Engineer: The target is a bacterial protein containing the N-terminal domain of transcription factor NusA, with this sequence: MNIDMAALHAIEADKGITVDVVVETIKSALLTAYRHTEGHEPDARIDIDRKTGVVKVIARQTDADGNLLHEWDDTPEGFGRIAATTARQVILQRLRDAENEKTYGEFAAHEATSSPE

The starting antibody Fv is: VH: DVQLQESGPSLVKPSQTLSLTCSVTGDSVTSSPWSWIRKFPGNRLEYMGFVSPSGRIHYNPSLKSRISITRDTSKNQYYLDLNSVTTEDTATYYCANPALKYWGQGTLVTVSA VL: DIVLTQSPATLSVTPGNSVSLSCRASQSVGTSLHWYQQKSHESPRLLIKYASQSVSGIPSRFSGSGSGTDFTLSINSVETEDFGMYFCQQSRSLPYTFGGGTKLEIK

Co-folded model of the target and the binder:
């Protein structure tokens, strides 16, 4: 299962939610989920293909100077489902937050020119 | 200095299990990913799978029903078992850490009646 | 699976001349593309990692370039010890895959 990037871009166009911020939020949540799996690697990052929504976990090792020795795909089995579920939850929360901000702003703008909330 | 050496039978009968050992010296079997790769007659290479430093194992899906990769950290070895072999499994088998440039010498395994 | 297509299948060259070997991926592998040499009766030898990064102990006449789907291994001033098979390998997506190889032979 992949993250639905088309839905995310449609929401950006309609609601003004920044895709880059949502993607970084999704990556952070997925990295946390990965670190709870058996056999997780200490140095890992989440890779999300912005066109396809394919998610991978990329583990790496570096030398003492920080130079890359090598990387490998350490994506746990079934992680795509976790990624799709996590992405949906992040998107829904951002939509709820955007609706609350819009409603509050519209109320404040209609009420007066002074100290809107 | 890192060295890898494959050991195991050179002849296996169809339907049997092919079992190979990779002995690693000069580095730990837990220090990096360690893989099994095979080369068929005709120069076709296939990445069979690897074990990660923390013990997660990844298999080529084409082999997943038949392959097992395990390791023994006390002996600094890792292993390949390939079940239910056919003549199509005849190949030279390598243990390797190709990201770090280390390969075993390879062992030819022939599957024939 | 990502298919790697190497061309030409065979390349004949006079020592001293330069050559380029091509590897094309069926979908993007970014820079996660590596080159190996394998001579008769030897194990593969890593030449170039991550498309263009040098490997210690490899002569500087070997270089790599490319990203995405199109990659090139260049050998400047081929020497007689360079003949053999050359393989590309991608490590972007499981299962990792190899190309079919290019045979470099001395003309």
């Amino acid at each position: 299962m992949n993250i639905d990037m088309a839905a995310l871009h449609a929401i950006e166009a309609d609601k003004g939610i920044t895709v880059d911020v949502v993607v970084e939020t999704i990556k952070s949540a997925l990295l946390t989920a990965y670190r709870h799996t058996e056999g997780h690697e200490p140095d890992a990052r989440i890779d999300i293909d912005r066109k396809t929504g394919v998610v991978k976990v990329i583990a790496r090792q570096t030398d003492a100077d920080g130079n890359l020795l090598h990387e490998w795909d350490d994506t746990p089995e079934g992680f795509g489902r976790i990624a799709a579920t996590t992405a949906r939850q992040v998107i829904l929360q951002r939509l709820r937050d955007a609706e609350n901000e819009k409603t509050y702003g519209e109320f404040a703008a209609h009420e007066a020119t002074s100290s809107p909330e | 200095d890192v060295q890898l050496q494959e050991s195991g039978p050179s002849l296996v009968k169809p339907s049997q299990t092919l079992s190979l050992t990779c002995s690693v010296t000069g580095d730990s079997v837990t220090s990096s990913p360690w893989s099994w790769i095979r080369k068929f007659p005709g120069n076709r290479l296939e990445y069979m799978g690897f074990v990660s430093p923390s013990g997660r194992i990844h298999y080529n899906p084409s082999l997943k029903s038949r392959i097992s990769i395990t390791r023994d950290t006390s002996k600094n070895q890792y292993y390949l078992d390939l079940n239910s072999v056919t003549t199509e499994d005849t190949a030279t088998y390598y243990c390797a850490n190709p990201a770090l440039k280390y390969w075993g010498q390879g062992t030819l395994v022939t599957v024939s009646a | 699976d990502i298919v790697l297509t190497q061309s030409p299948a065979t390349l004949s060259v006079t020592p001293g001349n330069s050559v380029s070997l091509s590897c094309r991926a069926s979908q993007s592998v970014g820079t996660s593309l590596h080159w190996y040499q394998q001579k008769s009766h030897e194990s593969p030898r890593l030449l170039i990692k991550y498309a263009s990064q040098s490997v210690s102990g490899i002569p500087s006449r070997f270089s790599g370039s490319g990203s995405g789907t199109d990659f090139t291994l260049s050998i400047n001033s081929v020497e007689t010890e360079d003949f053999g098979m050359y393989f590309c390998q991608q490590s972007r997506s499981l299962p990792y895959t190899f190309g079919g190889g290019t045979k470099l032979e001395i003309k």

How does it sit?

Analyst: Nothing here is measured in a lab; structures and outcomes alike are computed. Numbering runs sequentially along each chain, and residues not marked heavy or light are the target's.

The Fv lies across a target strand and its neighbouring loops. Heavy P33, A99 and L100 rest against H70, and heavy P33, F50 and P53 against W72. Heavy S54 and R56 reach the loop from T37 to E41, with heavy R56 also forming a salt bridge to D74. Light Y50 and Y96 hydrogen-bond to the backbone of E71 and D73 respectively, and light R92 pairs with D47.

Engineer: Tell me if heavy L100I compromises binding.

Analyst: No, predicted binding is intact. Leucine and isoleucine both lie against H70, so this CDR-H3 position seems to accept either branching pattern. The starting design remains the parent, the best so far, on which each variant is built.

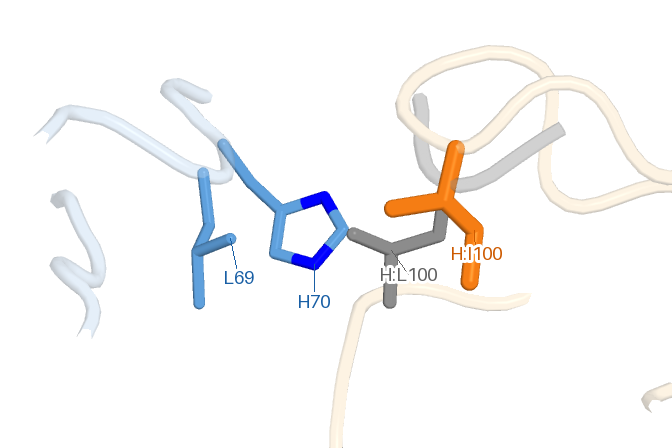
Heavy L100I near L69 and H70, with the old side chain gray, the new one orange and target residues blue. Only one of the repeated predictions is pictured each time, with dashes for its possible hydrogen bonds; the text goes by what most predictions agree on, which may be fewer bonds.

Engineer: Is light K49Q a neutral change as far as binding goes?

Analyst: Yes, it is predicted to be neutral. This framework lysine only grazes L68 and L69, and glutamine makes no lasting contact. In this parent there is apparently little to lose, and the lysine stays.

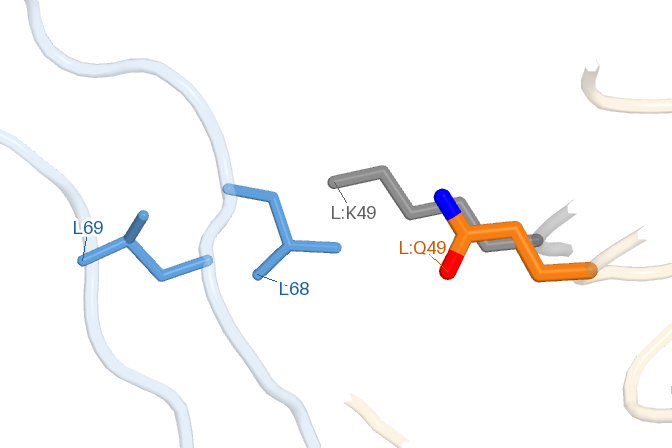
Light K49Q beside target L68 and L69.

Engineer: True or false: compared with the parent, heavy A99G changes binding very little.

Analyst: True, as modelled. Alanine's methyl group sits against H70, while glycine hardly reaches it. That small contact seems to contribute little, and the parent is unchanged.

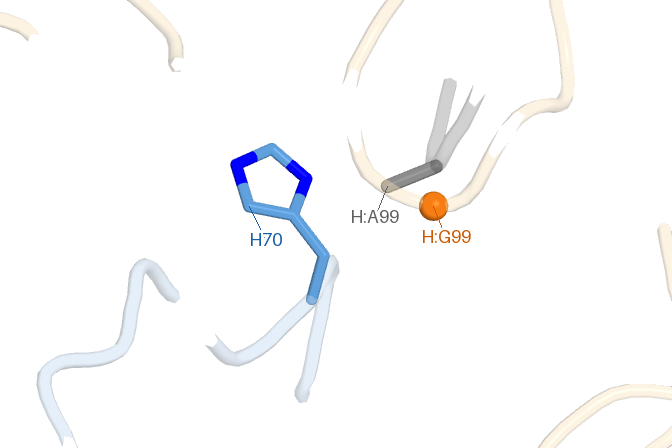
Heavy A99G with target H70.

Engineer: Tell me if heavy H58Y + heavy A99V compromises binding.

Analyst: It doesn't; predicted binding strengthens, and this becomes the parent. Histidine at heavy 58 lies against D74 and hydrogen-bonds to it. Tyrosine still lies there but bonds to the backbone of T75 instead. Valine at heavy 99 offers H70 more nonpolar surface than alanine does. The gain comes despite losing a salt bridge between heavy K64 and E77, and either substitution, or both, could be responsible.

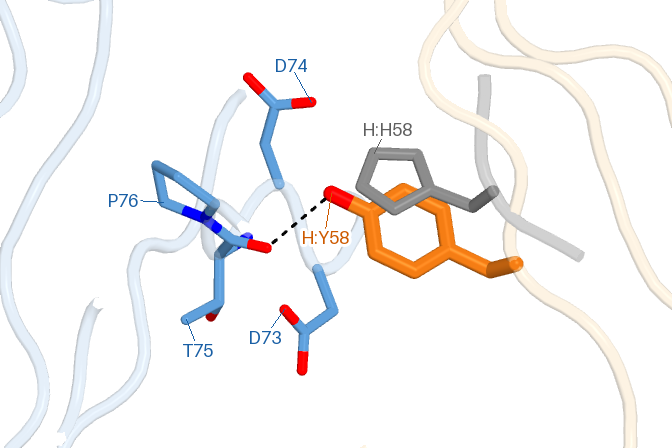
Heavy H58Y alongside target D73, D74, T75 and P76.

Engineer: Is heavy P53D + light L94V a neutral change?

Analyst: No, it is predicted to be severely detrimental, and the variant cannot be placed reliably on the target. In the parent, heavy P53 nestles against E41 and W72, and light L94 against D73. Aspartate would put a negative charge beside E41 and remove a rigid ring from CDR-H2, while valine has less reach than leucine. Both are plausible costs, and this variant cannot separate them.

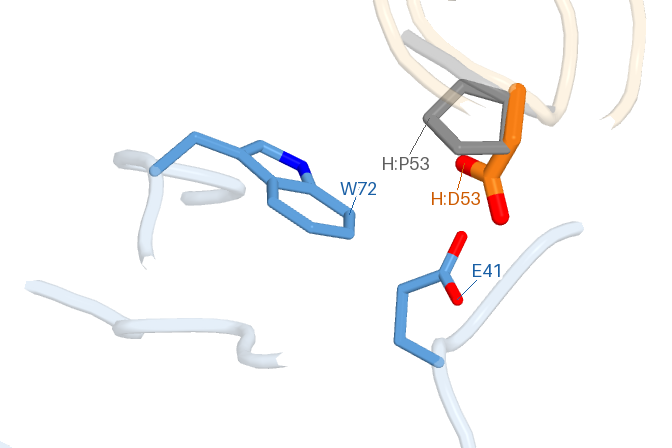
Heavy P53D laid onto the parent's pose, with target E41 and W72.

Engineer: True or false: heavy S31Y + light Y50H changes binding very little.

Analyst: False; computed binding deteriorates sharply. Heavy 31 keeps its backbone hydrogen bond to Q61. Light Y50 touches L68 and H70 and bonds to the E71 backbone, but the shorter histidine retains only L68. Heavy Y58 also loses T75, and heavy V99 loses H70. The contacts point toward light 50, though the bulky tyrosine at heavy 31 may share the blame.

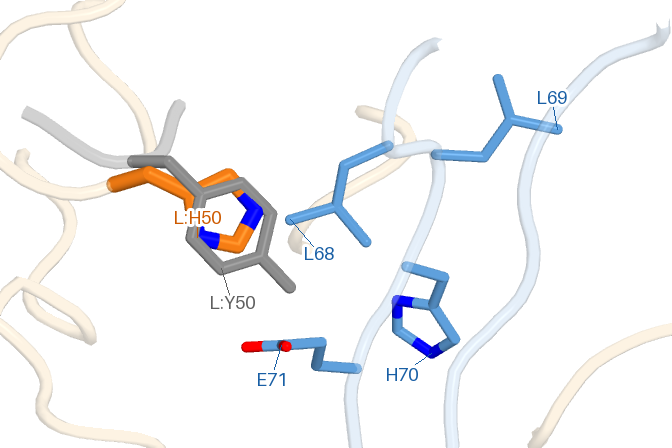
Light Y50H with target L68, L69, H70 and E71.

Engineer: Tell me if heavy S32L + heavy N97R compromises binding.

Analyst: Yes, badly, according to the prediction. Heavy S32 skims Q61 and H70, and heavy N97 skims H70. Leucine settles against Q61, but arginine finds no stable partner on the target. Light Y50 comes off H70, and heavy Y58 off D74 and T75. Two larger side chains may crowd the loops around H70, though neither is tested alone.

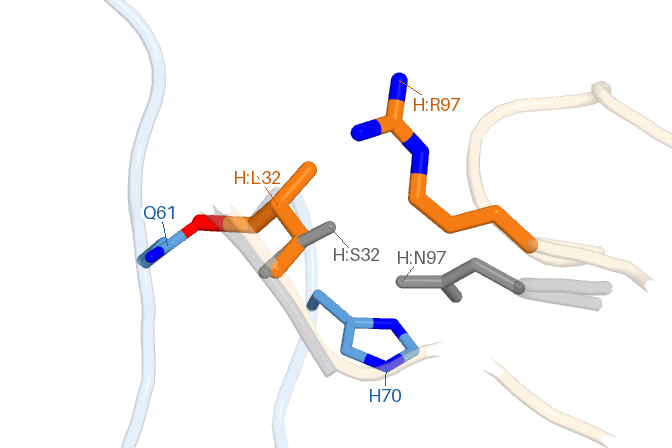
Heavy S32L + heavy N97R near target Q61 and H70.

Engineer: Is heavy F50I neutral for binding?

Analyst: No, the predicted loss is large. Phenylalanine rests against W72, whereas isoleucine has no persistent target contact, and heavy Y58 loses D74 and T75 as well. Being hydrophobic is apparently not enough here. The tryptophan seems to need the reach and broad face of an aromatic ring.

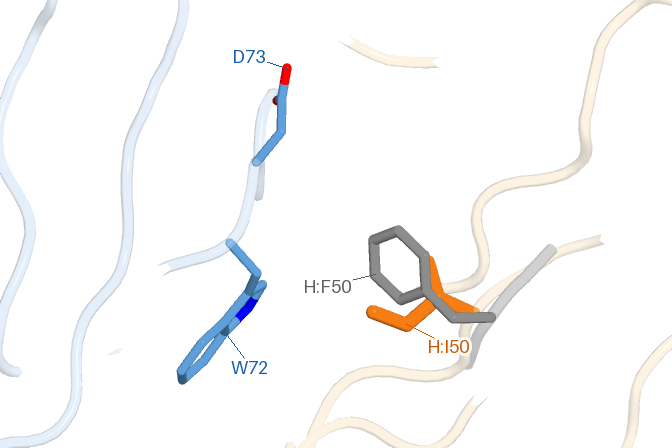
Heavy F50I with target W72 and D73.

Engineer: True or false: heavy S31G + light K49R changes binding very little.

Analyst: False; modelled binding deteriorates. Glycine preserves the bond from heavy 31 to Q61, which needs only the backbone. In this parent, light K49 hydrogen-bonds to the L69 backbone, and arginine merely brushes that residue despite carrying the same charge. The lost bond may be the cost, but so may glycine's extra flexibility in CDR-H1.

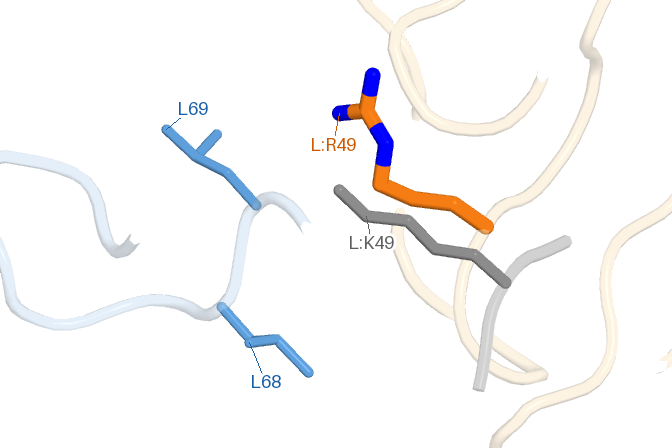
Light K49R next to target L68 and L69.

Engineer: Tell me if heavy V99G + heavy L100A compromises binding.

Analyst: Yes, predicted binding is compromised. Heavy V99 covers H70, and heavy L100 covers L69 and H70, while their smaller replacements make only glancing contact. Farther off, heavy R56 loses its bond to T37, and heavy Y58 loses D74 and T75. Glycine at heavy 99 is tolerated in the starting design, with leucine next door, so shrinking both may leave too little against H70.

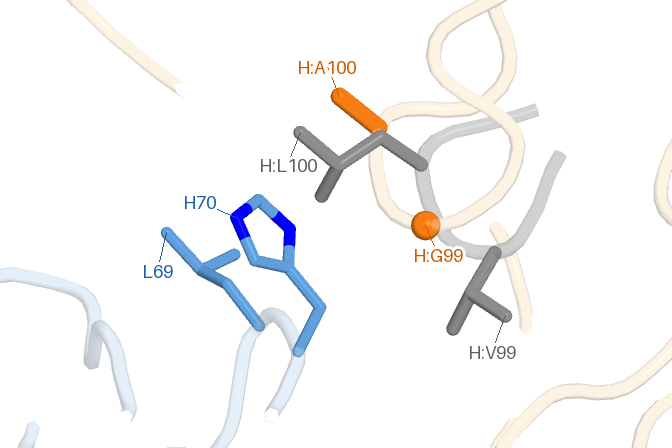
Heavy V99G + heavy L100A facing target L69 and H70.

Engineer: Is heavy P33N a neutral change?

Analyst: No, it is computed to be detrimental. Asparagine touches H70 and W72 just as proline does, and heavy S32 even gains a hydrogen bond to H70, so the contacts don't explain the decline. Proline's rigidity or nonpolar ring may suit those two aromatic side chains better.

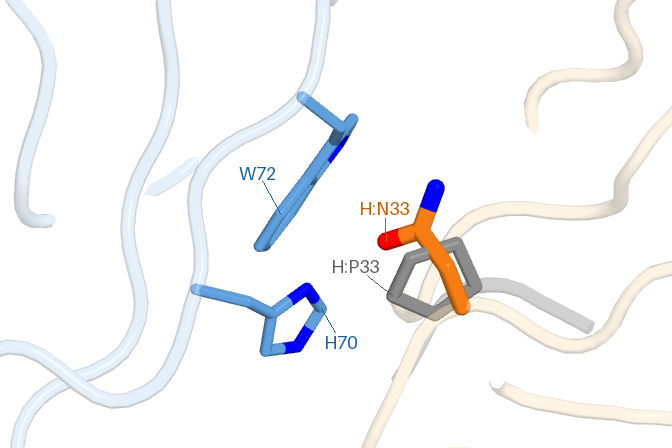
Heavy P33N with target H70 and W72.

Engineer: True or false: light Y50W changes binding very little.

Analyst: False; binding is expected to weaken. Tryptophan lies against L68 and E71 but gives up tyrosine's contact with H70 and its bond to the E71 backbone. Heavy L100 also slips from H70, and heavy Y58 from D74 and T75. Histidine misses the same two light 50 contacts, suggesting that tyrosine's shape and hydroxyl matter more than aromatic character alone.

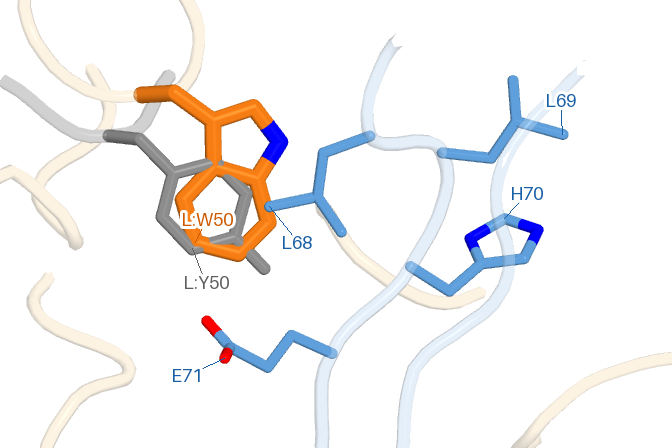
Light Y50W among target L68, L69, H70 and E71.

Engineer: Tell me if heavy S54G compromises binding.

Analyst: It doesn't; it strengthens predicted binding and joins heavy H58Y + heavy A99V in the new parent. Serine presses on G39 and bonds to its backbone, while glycine only skirts G39 and E41. Heavy R56 gains a bond to the D74 backbone, and heavy Y58 lets go of D74 and T75. Glycine may let CDR-H2 settle in a way that favors the arginine. The result also cautions against blaming other declines on heavy Y58's lost contacts.

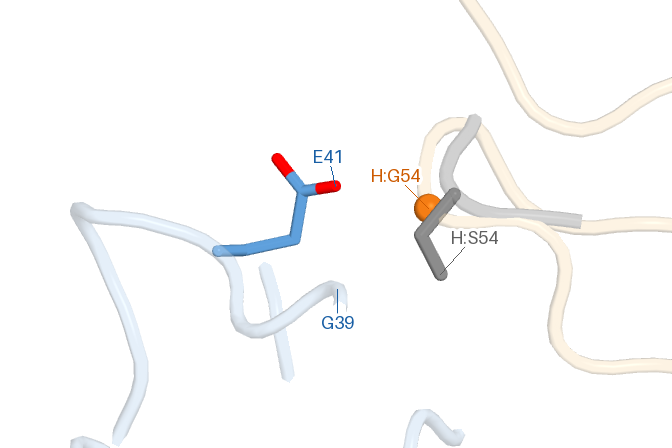
Heavy S54G beside target G39 and E41.

Engineer: Is light K49I neutral as far as binding goes?

Analyst: No, it is detrimental in the prediction. Lysine donates a hydrogen bond to the L69 backbone, which isoleucine's side chain cannot do, and no steady contact replaces it. Glutamine is harmless in the starting design, where that bond is absent, so this position's value may depend on the parent.

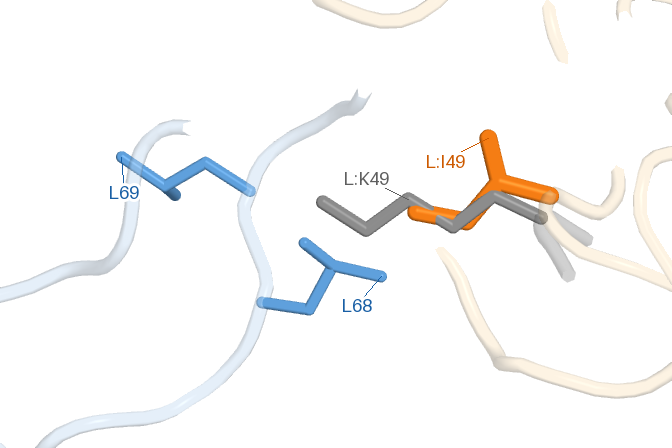
Light K49I near target L68 and L69.

Engineer: True or false: heavy V99T changes binding very little.

Analyst: True, as predicted. Threonine has valine's shape with a hydroxyl in place of one methyl, and it only brushes L69 and H70, where valine sits firmly on H70. As with glycine in the starting design, loosening this one contact seems affordable. The parent keeps valine.

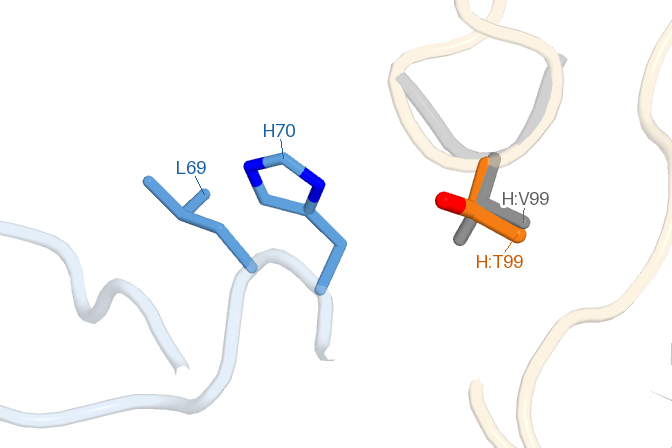
Heavy V99T with target L69 and H70.

Engineer: Tell me if heavy V99I + light L94I compromises binding.

Analyst: Yes, modelled binding is weaker. Heavy 99 still meets H70 and light 94 still meets D73, so the contacts offer no explanation. An extra carbon at the first position or shifted branching at the second could spoil a close fit, but neither is isolated.

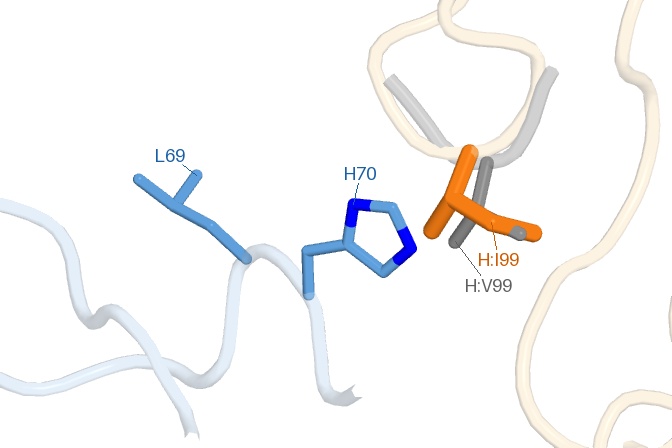
Heavy V99I against target L69 and H70.

Engineer: Is light R92K a neutral change?

Analyst: Yes, computed binding is about the same, and arginine stays. Lysine loses the salt bridge to D47, but it also avoids arginine's close approach to the positively charged K56. The backbone bond to K56 survives. Attraction and repulsion may cancel, or neither may matter much.

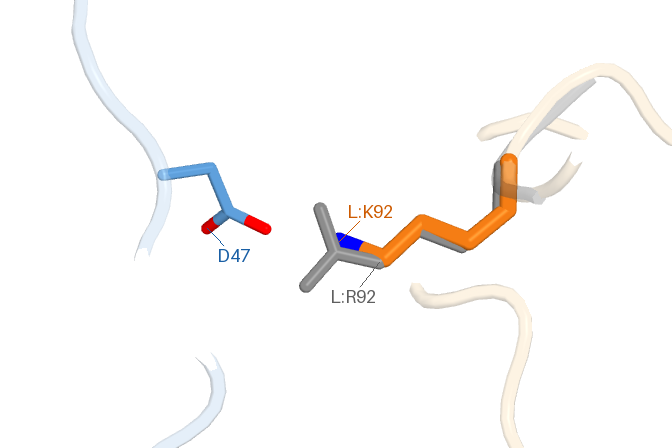
Light R92K with target D47.

Engineer: True or false: heavy R56V changes binding very little.

Analyst: False; predicted binding falls steeply, and no dependable pose emerges. Arginine hydrogen-bonds to T37 and to the backbone of E38 and D74, lies along D74 and P76, and forms a salt bridge with D74. It thus spans two acidic target loops. Valine is short, uncharged and has no side-chain donors, which likely explains the collapse.

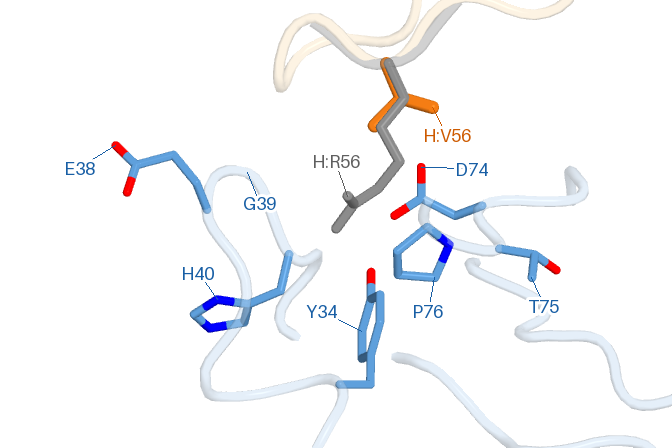
Heavy R56V laid onto the parent's pose, with target Y34, E38 to H40 and D74 to P76.

Engineer: Which design comes out best?

Analyst: The one carrying heavy S54G + heavy H58Y + heavy A99V. Its predicted binding is far better than the starting design's, although confidence in the modelled interface is only moderate. Its sequence is: VH: DVQLQESGPSLVKPSQTLSLTCSVTGDSVTSSPWSWIRKFPGNRLEYMGFVSPGGRIYYNPSLKSRISITRDTSKNQYYLDLNSVTTEDTATYYCANPVLKYWGQGTLVTVSA VL: DIVLTQSPATLSVTPGNSVSLSCRASQSVGTSLHWYQQKSHESPRLLIKYASQSVSGIPSRFSGSGSGTDFTLSINSVETEDFGMYFCQQSRSLPYTFGGGTKLEIK

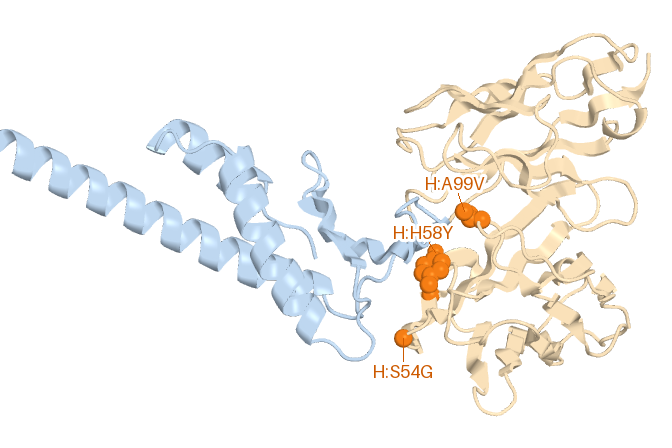
The whole final complex, with the target pale blue, the binder pale orange and side chains that differ from the start as orange spheres.

Engineer: What does this target want from a binder?

Analyst: The predictions favor a long, positive hydrogen-bond donor at heavy 56, bridging the T37 and D74 loops, with glycine nearby at heavy 54. They favor an aromatic ring at heavy 50 against W72, and proline at heavy 33 against both W72 and H70. Along L68 to E71, they favor tyrosine at light 50 and lysine at light 49, each bonding to the target's backbone, plus a branched hydrophobic side chain at heavy 100.

Heavy Y58 and V99 help as a pair, though the tyrosine has no steady contact in the final model. Heavy 99 also accepts threonine, and light 92 accepts lysine. Heavy P53 and light L94 are safest retained, although the evidence comes only from paired substitutions.

The predictions argue against valine at heavy 56, isoleucine at heavy 50 or light 49, and other rings at light 50. They also discourage shrinking heavy 99 and 100 together, or enlarging heavy 32 and 97 together, where the antibody closes around H70.